Designing a minibinder against a Selaginella moellendorffii PRORP domain protein

The target is the pentacotripeptide-repeat region of a PRORP domain-containing protein from Selaginella moellendorffii.

Target sequence: MKDLVSWTTMVVALGHGKRSLELFRRMEQEGLEPDTTSLLSVLGACSHEGMLEQGCCFFRSMESDYGITPRQEHYCCLIDILGKSGHTERAEALIQVMPWLADGASWGAFLGACRLHSRVTQGIRAARGLHEVDYDDPASHLLVMDMILHSKN

Starting binder sequence: MSKKERDEARAAYLRRLAEEAYEHIKDRNPGLAEFAKLFVEVLLMGVENGVSADTANDYIEAYLRHLLRQ

Predicted structure:
Amino acid sequence: MKDLVSWTTMVVALGHGKRSLELFRRMEQEGLEPDTTSLLSVLGACSHEGMLEQGCCFFRSMESDYGITPRQEHYCCLIDILGKSGHTERAEALIQVMPWLADGASWGAFLGACRLHSRVTQGIRAARGLHEVDYDDPASHLLVMDMILHSKN
Amino acid sequence: MSKKERDEARAAYLRRLAEEAYEHIKDRNPGLAEFAKLFVEVLLMGVENGVSADTANDYIEAYLRHLLRQ
Repeated sequence: MKDLVSWTTMVVALGHGKRSLELFRRMEQEGLEPDTTSLLSVLGACSHEGMLEQGCCFFRSMESDYGITPRQEHYCCLIDILGKSGHTERAEALIQVMPWLADGASWGAFLGACRLHSRVTQGIRAARGLHEVDYDDPASHLLVMDMILHSKN
Repeated sequence: MSKKERDEARAAYLRRLAEEAYEHIKDRNPGLAEFAKLFVEVLLMGVENGVSADTANDYIEAYLRHLLRQ
């Protein structure tokens, strides 16, 4: 029977796709508990594949099933999962209540979701958040202007 | 004070702040000064087209205050 390090390494090596999810489920069947790294990999897979329900389920299980406190990068994945699925209100609420200060990756994921789903007012808030993380990067300003200029109104 | 009056007062304040920021940076970085003017105009156009005034104005103010600190 492979140990946790060997299973985690294989889950990570398979990347953020369906194969890593399948290996993760087999790891659970073998009675091995996941760690923060393998959980990040499966959340990334859910984000990449657009798996809202599975991603939310994995995130909730971190504390309830494994006693693992989600880190900033796990929250970033959940923000991306929620945002890609069109749940931008839930993604924004998460940024506001999570126990970590949102970083550029988190604000960037939320801004991208707002752009994808034409949520202009939320996108402006996301761009302000991104601007406050890196005041000298013009990307947030350009993306906001693009959203406004291409909005239906 | 009505919401319309509050919005108009804030818009006047932000126009003054934009003028200060423009004057502050135009000699050192005329390209950035022109970009800042365009950015403010686009955000204000968004408000006219239904974007939340409070949301847009908060971002405008944060950006202009950052420019004034440079």

Every structure and binding effect described here is a computed prediction, and none has been measured.

Step 1. With the starting binder as the reference, what does Met45Glu do in its second helix? Result: Predicted affinity decreases. Met45 lies against the target's Leu149, whereas the glutamate variant has no dependable modelled position on the target. A charged carboxylate is probably a poor replacement for methionine beside a leucine.

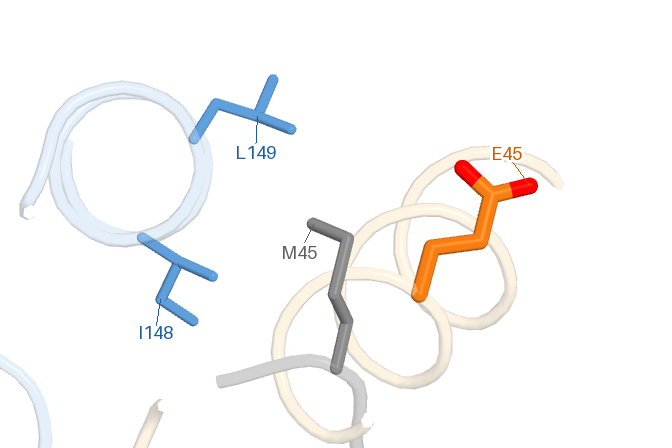
Met45Glu beside the target's Ile148 and Leu149, with the old side chain in gray, the new one in orange and target residues in blue. Here and below, any dashes link polar atoms that lie close in one sampled model; the discussion ignores those that don't recur across predictions.

Step 2. How does the binder respond to Lys26Arg in its first helix? Result: Computed binding goes down. Lys26 has no consistent contact with the target and arginine keeps its positive charge, yet the variant cannot be placed with confidence. The contacts offer no explanation.

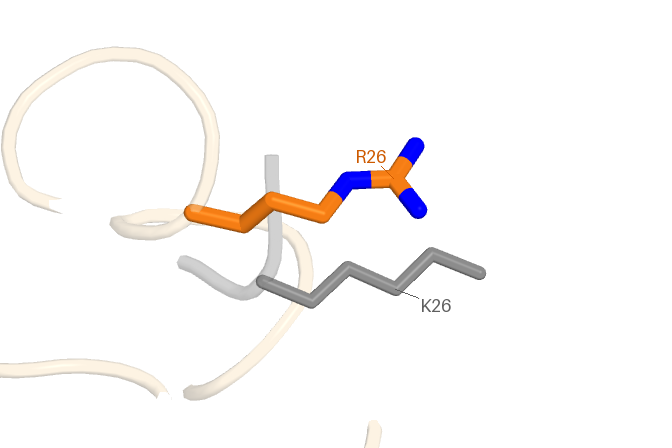
Lys26Arg, with no target residue near enough to be drawn.

Step 3. What follows from Gln70Asp at the binder's C-terminus? Result: The substitution decreases predicted affinity. Gln70 only grazes the target's Asp136, and with aspartate the binding geometry becomes uncertain. Repulsion between the carboxylates is a plausible cause, though such a marginal contact is thin evidence.

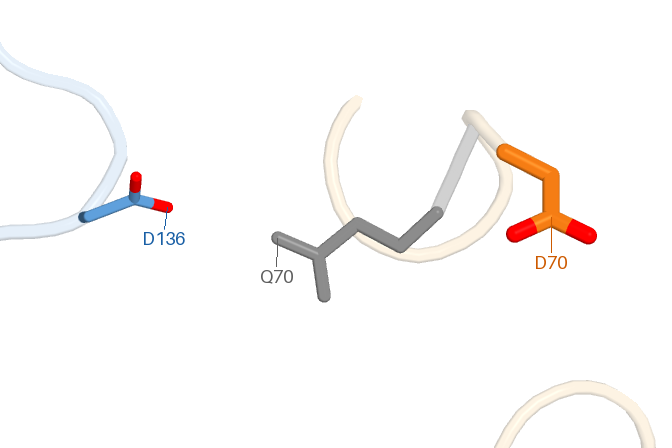
Gln70Asp near the target's Asp136, with the variant laid onto the earlier design's pose.

Step 4. What happens with Val42Trp in the binder's second helix? Result: Computed binding goes down. Val42 nestles among the target's Met145, Ile148 and Leu149, while the tryptophan variant yields no reliable complex. Both residues are hydrophobic, so the likelier difficulty is size: an indole ring may not fit where valine does.

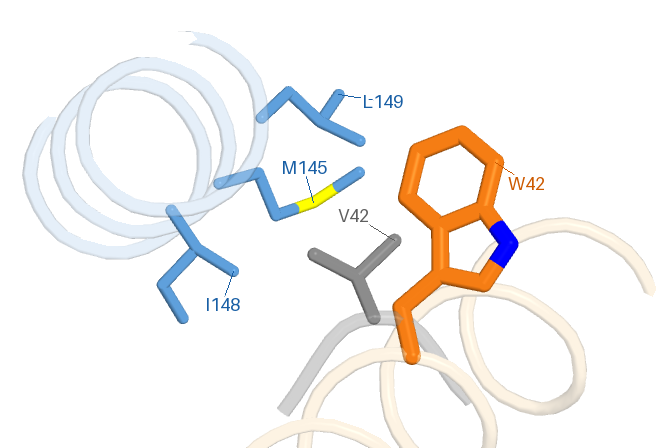
Val42Trp superimposed on the earlier pose, with the target's Met145, Ile148 and Leu149.

Step 5. How does Phe35Met/Gly46Tyr, also in the second helix, compare with the reference? Result: Predicted affinity decreases. In the reference, Phe35 rests on the target's His141, Leu142 and Met145, and Gly46 just brushes Ile148. The variant's placement is uncertain. Losing a flat ring could loosen one site, and adding one could crowd the other, but the two effects cannot be separated.

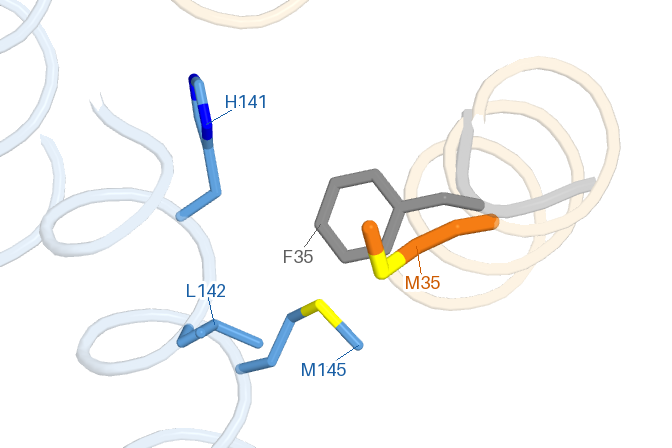
Phe35Met overlaid on the earlier pose, beside the target's His141, Leu142 and Met145.

Step 6. What about Ser52Asp, in the loop between the binder's second and third helices? Result: Predicted affinity increases, and this design becomes the reference. Serine and aspartate make the same backbone hydrogen bond to the target's Thr121, so the contacts at this position do not explain the gain. Aspartate may steady the start of the third helix, or suit the positive charge of the target's nearby Arg125.

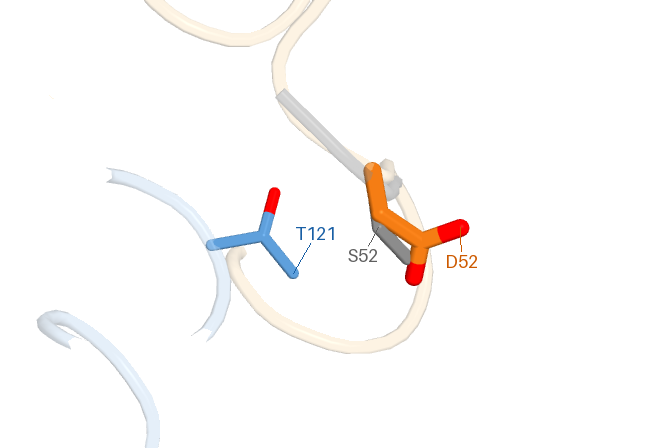
Ser52Asp next to the target's Thr121.

Step 7. With Asp52 in place, what does Val42Tyr/Thr55Val do? Result: Computed binding goes down, and no trustworthy arrangement emerges. In the reference, Val42 meets the target's Met145, Ile148 and Leu149, while Thr55, in the binder's third helix, meets Thr121, Ile124 and Arg125. Tyrosine may crowd its site, as tryptophan seemed to, and valine removes a hydroxyl from partly polar surroundings. Either could be responsible.

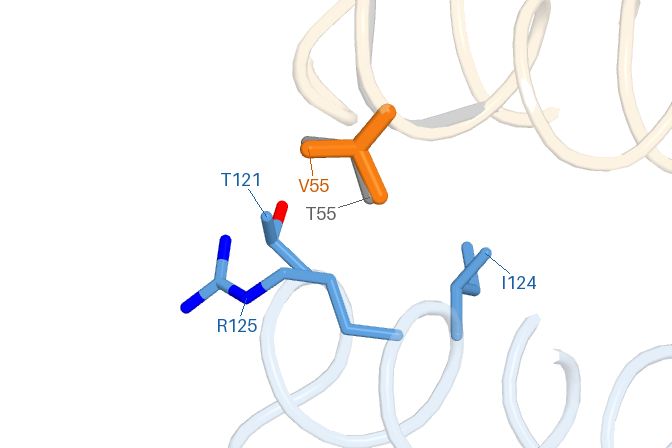
Thr55Val with the target's Thr121, Ile124 and Arg125.

Step 8. How does the binder fare with Val51Phe/Thr55Phe? Result: Predicted affinity decreases sharply. The reference's loop residue Val51 skims the target's Val120, Thr121 and Ile124, close to where Thr55 sits. With both phenylalanines, the model cannot settle on a complex. The rings may be too bulky for this corner, although neither is tested alone.

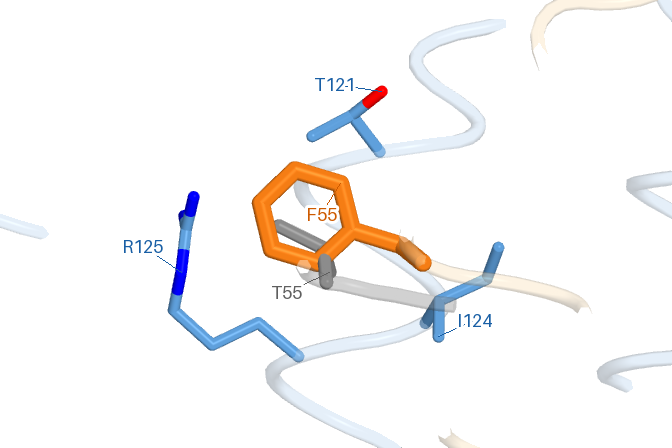
Thr55Phe beside the target's Thr121, Ile124 and Arg125.

Step 9. What is the effect of Tyr59Asp/Tyr63Ser in the binder's third helix? Result: Computed binding goes down by a large margin. Tyr59 lies against the target's Ile124, Ala127, Arg128, His131, His141 and Val144, and hydrogen-bonds to Ser140 and His141. Tyr63 also leans on His141. The variant has no reliable placement, probably because short polar side chains cannot fill the space of these rings. Tyr59 has more contacts to lose, but the pair does not isolate its share.

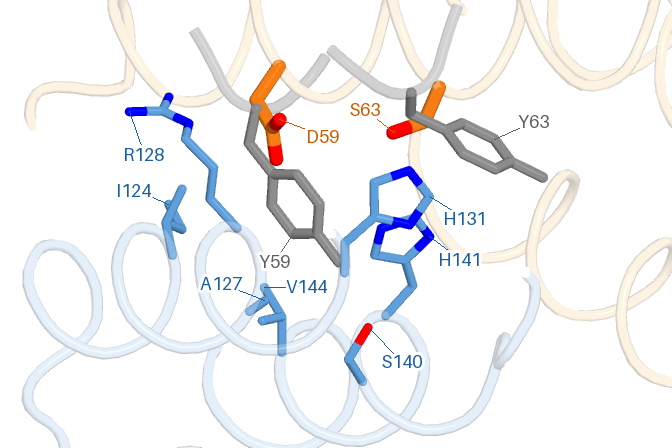
Tyr59Asp/Tyr63Ser with the target's Ile124, Ala127, Arg128, His131, Ser140, His141 and Val144.

Step 10. Where does Phe35Tyr/Tyr63Leu lead? Result: There is a large decrease in predicted affinity. Both original binder rings touch the target's His141, with Phe35 also reaching Leu142 and Met145, and the variant's geometry is unresolved. The added hydroxyl may be awkward in a largely nonpolar site, or leucine may cover histidine less well than a ring does. Neither substitution can be singled out.

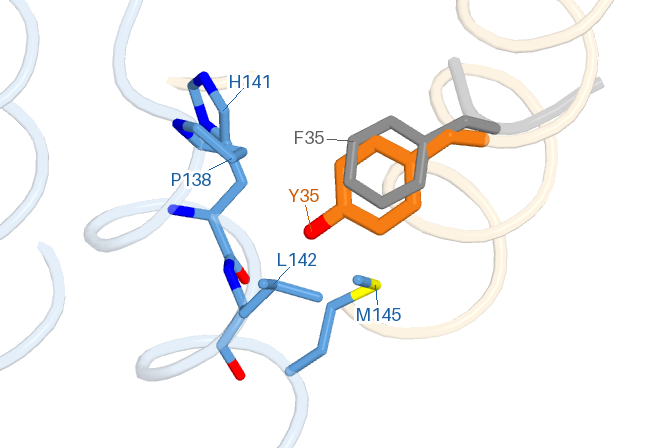
Phe35Tyr laid onto the earlier pose, near the target's Pro138, His141, Leu142 and Met145.

Step 11. What does Val51Asn do by itself in the binder's loop? Result: Computed binding goes down steeply, leaving no dependable complex. Val51 makes only glancing contact with the target's Val120, Thr121 and Ile124, which hardly accounts for so large a loss. A compact nonpolar side chain may be needed to shape the loop as well as to face this patch, which would also fit step 8.

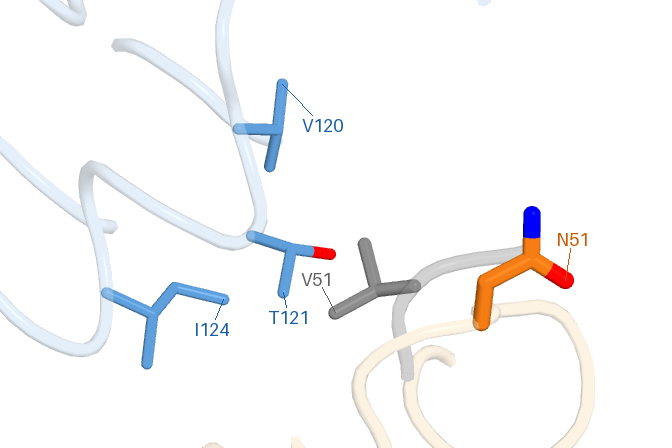
Val51Asn superimposed on the earlier pose, with the target's Val120, Thr121 and Ile124.

Step 12. How does Thr55Asp compare with the reference? Result: Computed binding goes up, and Asp55 joins Asp52 in the new reference. Threonine touches the target's Thr121, Ile124 and Arg125. Aspartate gives up Ile124, keeps the others and forms a salt bridge with Arg125. Nearby, the binder's Val51 settles against Ile124 and its Asp58 against Arg128. Charge pairing probably drives the gain, something neither valine nor phenylalanine could offer here.

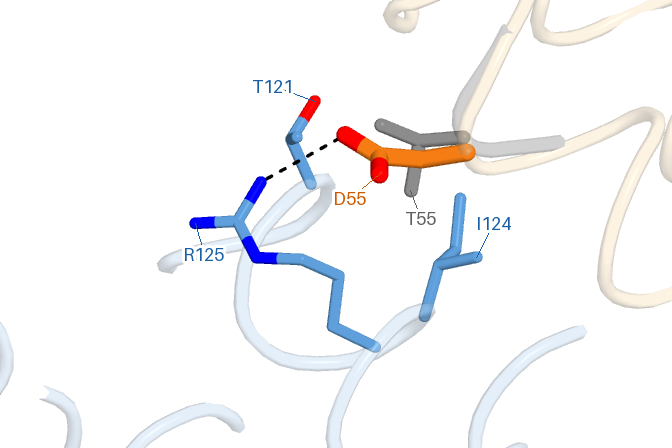
Thr55Asp facing the target's Thr121, Ile124 and Arg125.

Step 13. What comes of Leu43Met in the binder's second helix? Result: Predicted affinity decreases. Leucine spans the target's Ile124 and Ile148, whereas methionine touches Val144 and Ile148. The binder's Tyr59 gains contact with His131 and hydrogen bonds to Ser140 and the His141 backbone. However, the binder's Leu38 leaves Met145, and Asp52 and Asp55 both lose their hold on Thr121. The flexible side chain seems to shift the binder, costing more than it gains.

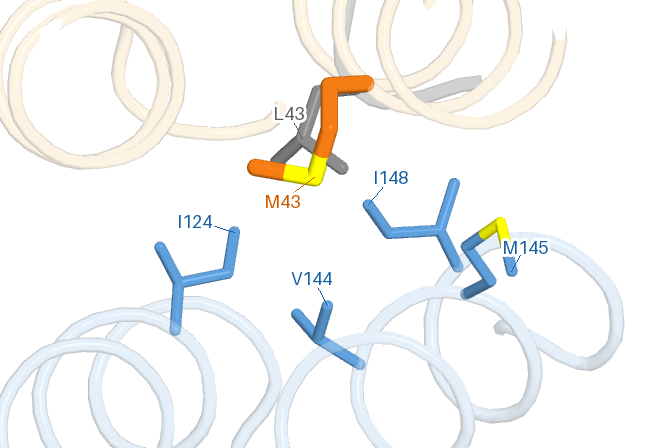
Leu43Met among the target's Ile124, Val144, Met145 and Ile148.

Step 14. What does Met45Glu do now that the reference carries Asp52 and Asp55? Result: Computed binding goes down again. This time the complex can be modelled, and glutamate trades methionine's contact with the target's Leu149 for a salt bridge with Lys152. The binder also loses the contact between its Val51 and Ile124, and the backbone hydrogen bond from its Asp52 to Thr121. A new salt bridge apparently need not repay the interactions it displaces.

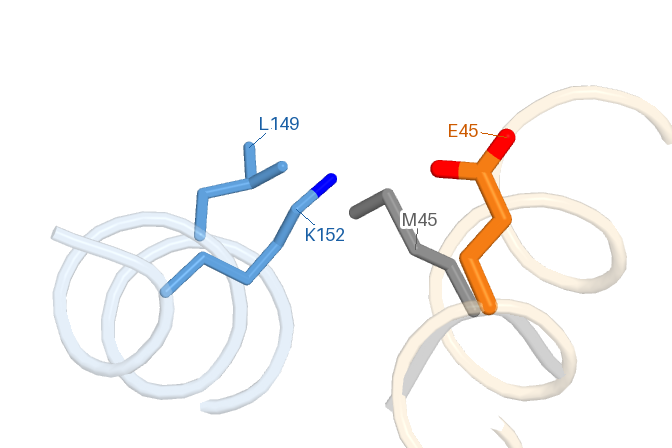
Met45Glu with the target's Leu149 and Lys152.

Step 15. How does the binder respond to Val51His/Tyr59Gln? Result: Predicted affinity decreases greatly, and the variant cannot be positioned reliably. In the reference, both residues touch the target's Ile124, while Tyr59 also meets Ala127, Arg128 and Val144 and both rests on and hydrogen-bonds to His141. Glutamine can hydrogen-bond but lacks the broad ring, and histidine is larger and more polar than valine. The loss echoes steps 9 and 11, without showing which substitution matters more.

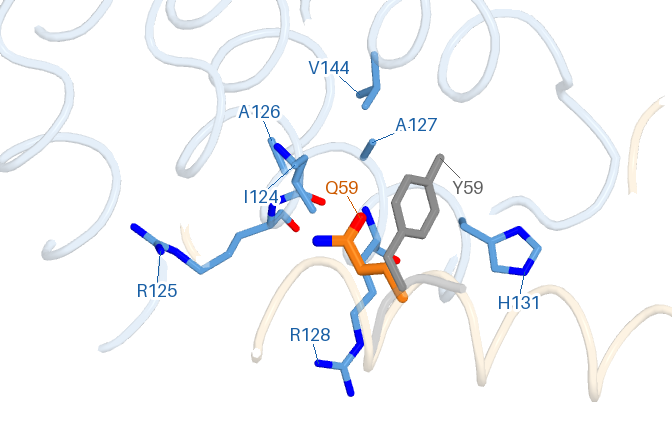
Tyr59Gln overlaid on the earlier pose, with target residues including Ile124, Ala127, Arg128, His131 and Val144.

Step 16. What happens with Leu38Arg/His66Ser, in the binder's second and third helices? Result: Predicted affinity increases, and both substitutions enter the reference. Arg38 keeps leucine's contact with the target's Met145, presumably through the nonpolar stretch of its side chain. His66 lies against the target's His131 and Tyr135, and serine replaces those contacts with a hydrogen bond to His131. That bond may help, but the gain can only be credited to the pair.

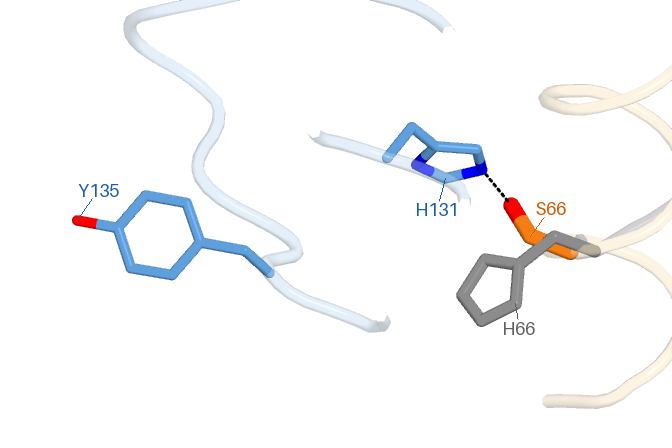
His66Ser beside the target's His131 and Tyr135.

Step 17. What does Ala62Ser do in the binder's third helix? Result: Computed binding stays about the same, and the reference is kept. Alanine only grazes the target's Arg128, His131 and Glu132. With serine there is a backbone hydrogen bond to His131 and a hydrogen bond to Glu132, while the binder's Asn49 stops resting against Asn153. These changes may cancel, or the new bonds may merely replace bonds to water.

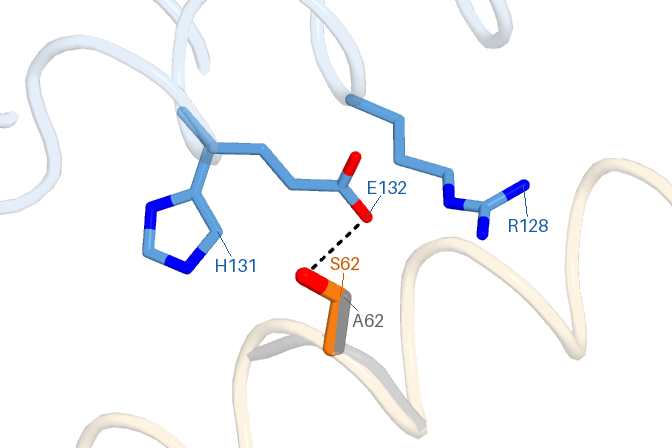
Ala62Ser near the target's Arg128, His131 and Glu132.

The best design is the reference from step 16, carrying Leu38Arg/Ser52Asp/Thr55Asp/His66Ser. Its predicted affinity is far higher than the starting binder's, and its interface is modelled with confidence.

Final binder sequence: MSKKERDEARAAYLRRLAEEAYEHIKDRNPGLAEFAKRFVEVLLMGVENGVDADDANDYIEAYLRSLLRQ

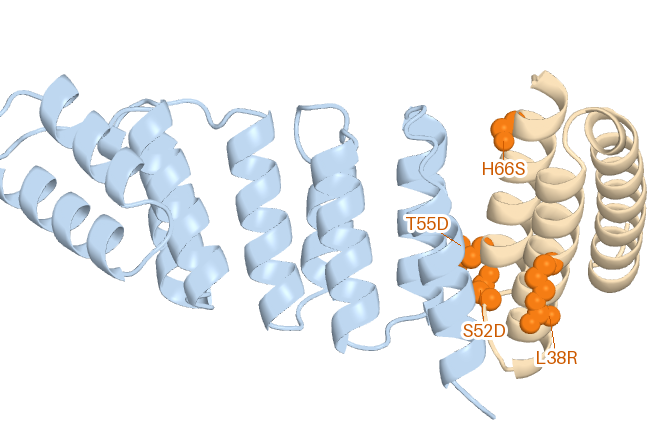
The whole final complex, with the target in pale blue, the binder in pale orange and side chains that differ from the start as orange spheres.

So what does this target want from a binder? The predictions favor a closely fitted hydrophobic core. On the binder's second helix, that means Phe35 and Phe39 against the target's His141 and Met145, a small Val42 among Met145, Ile148 and Leu149, and Leu43 spanning Ile124 and Ile148. They also favor keeping Met45 and the loop's compact Val51. On the third helix, Tyr59 makes the broadest contact and Tyr63 adds a ring against His141, although both are changed only in paired substitutions.

Around that core, the predictions favor short acidic side chains: the binder's Asp55 paired with the target's Arg125, Asp58 with Arg128, and Asp52 in the loop beside Thr121. Arg38 on the target's Met145 and a small, polar Ser66 at its His131 are favored together.

The predictions weigh against large rings at binder position 42, polar residues at 51, methionine at 43, glutamate at 45, arginine at 26 and aspartate at 70. Pairs that remove Tyr59 or put phenylalanines at 51 and 55 fare especially poorly. An extra hydrogen bond or salt bridge appears most useful when the surrounding fit is preserved.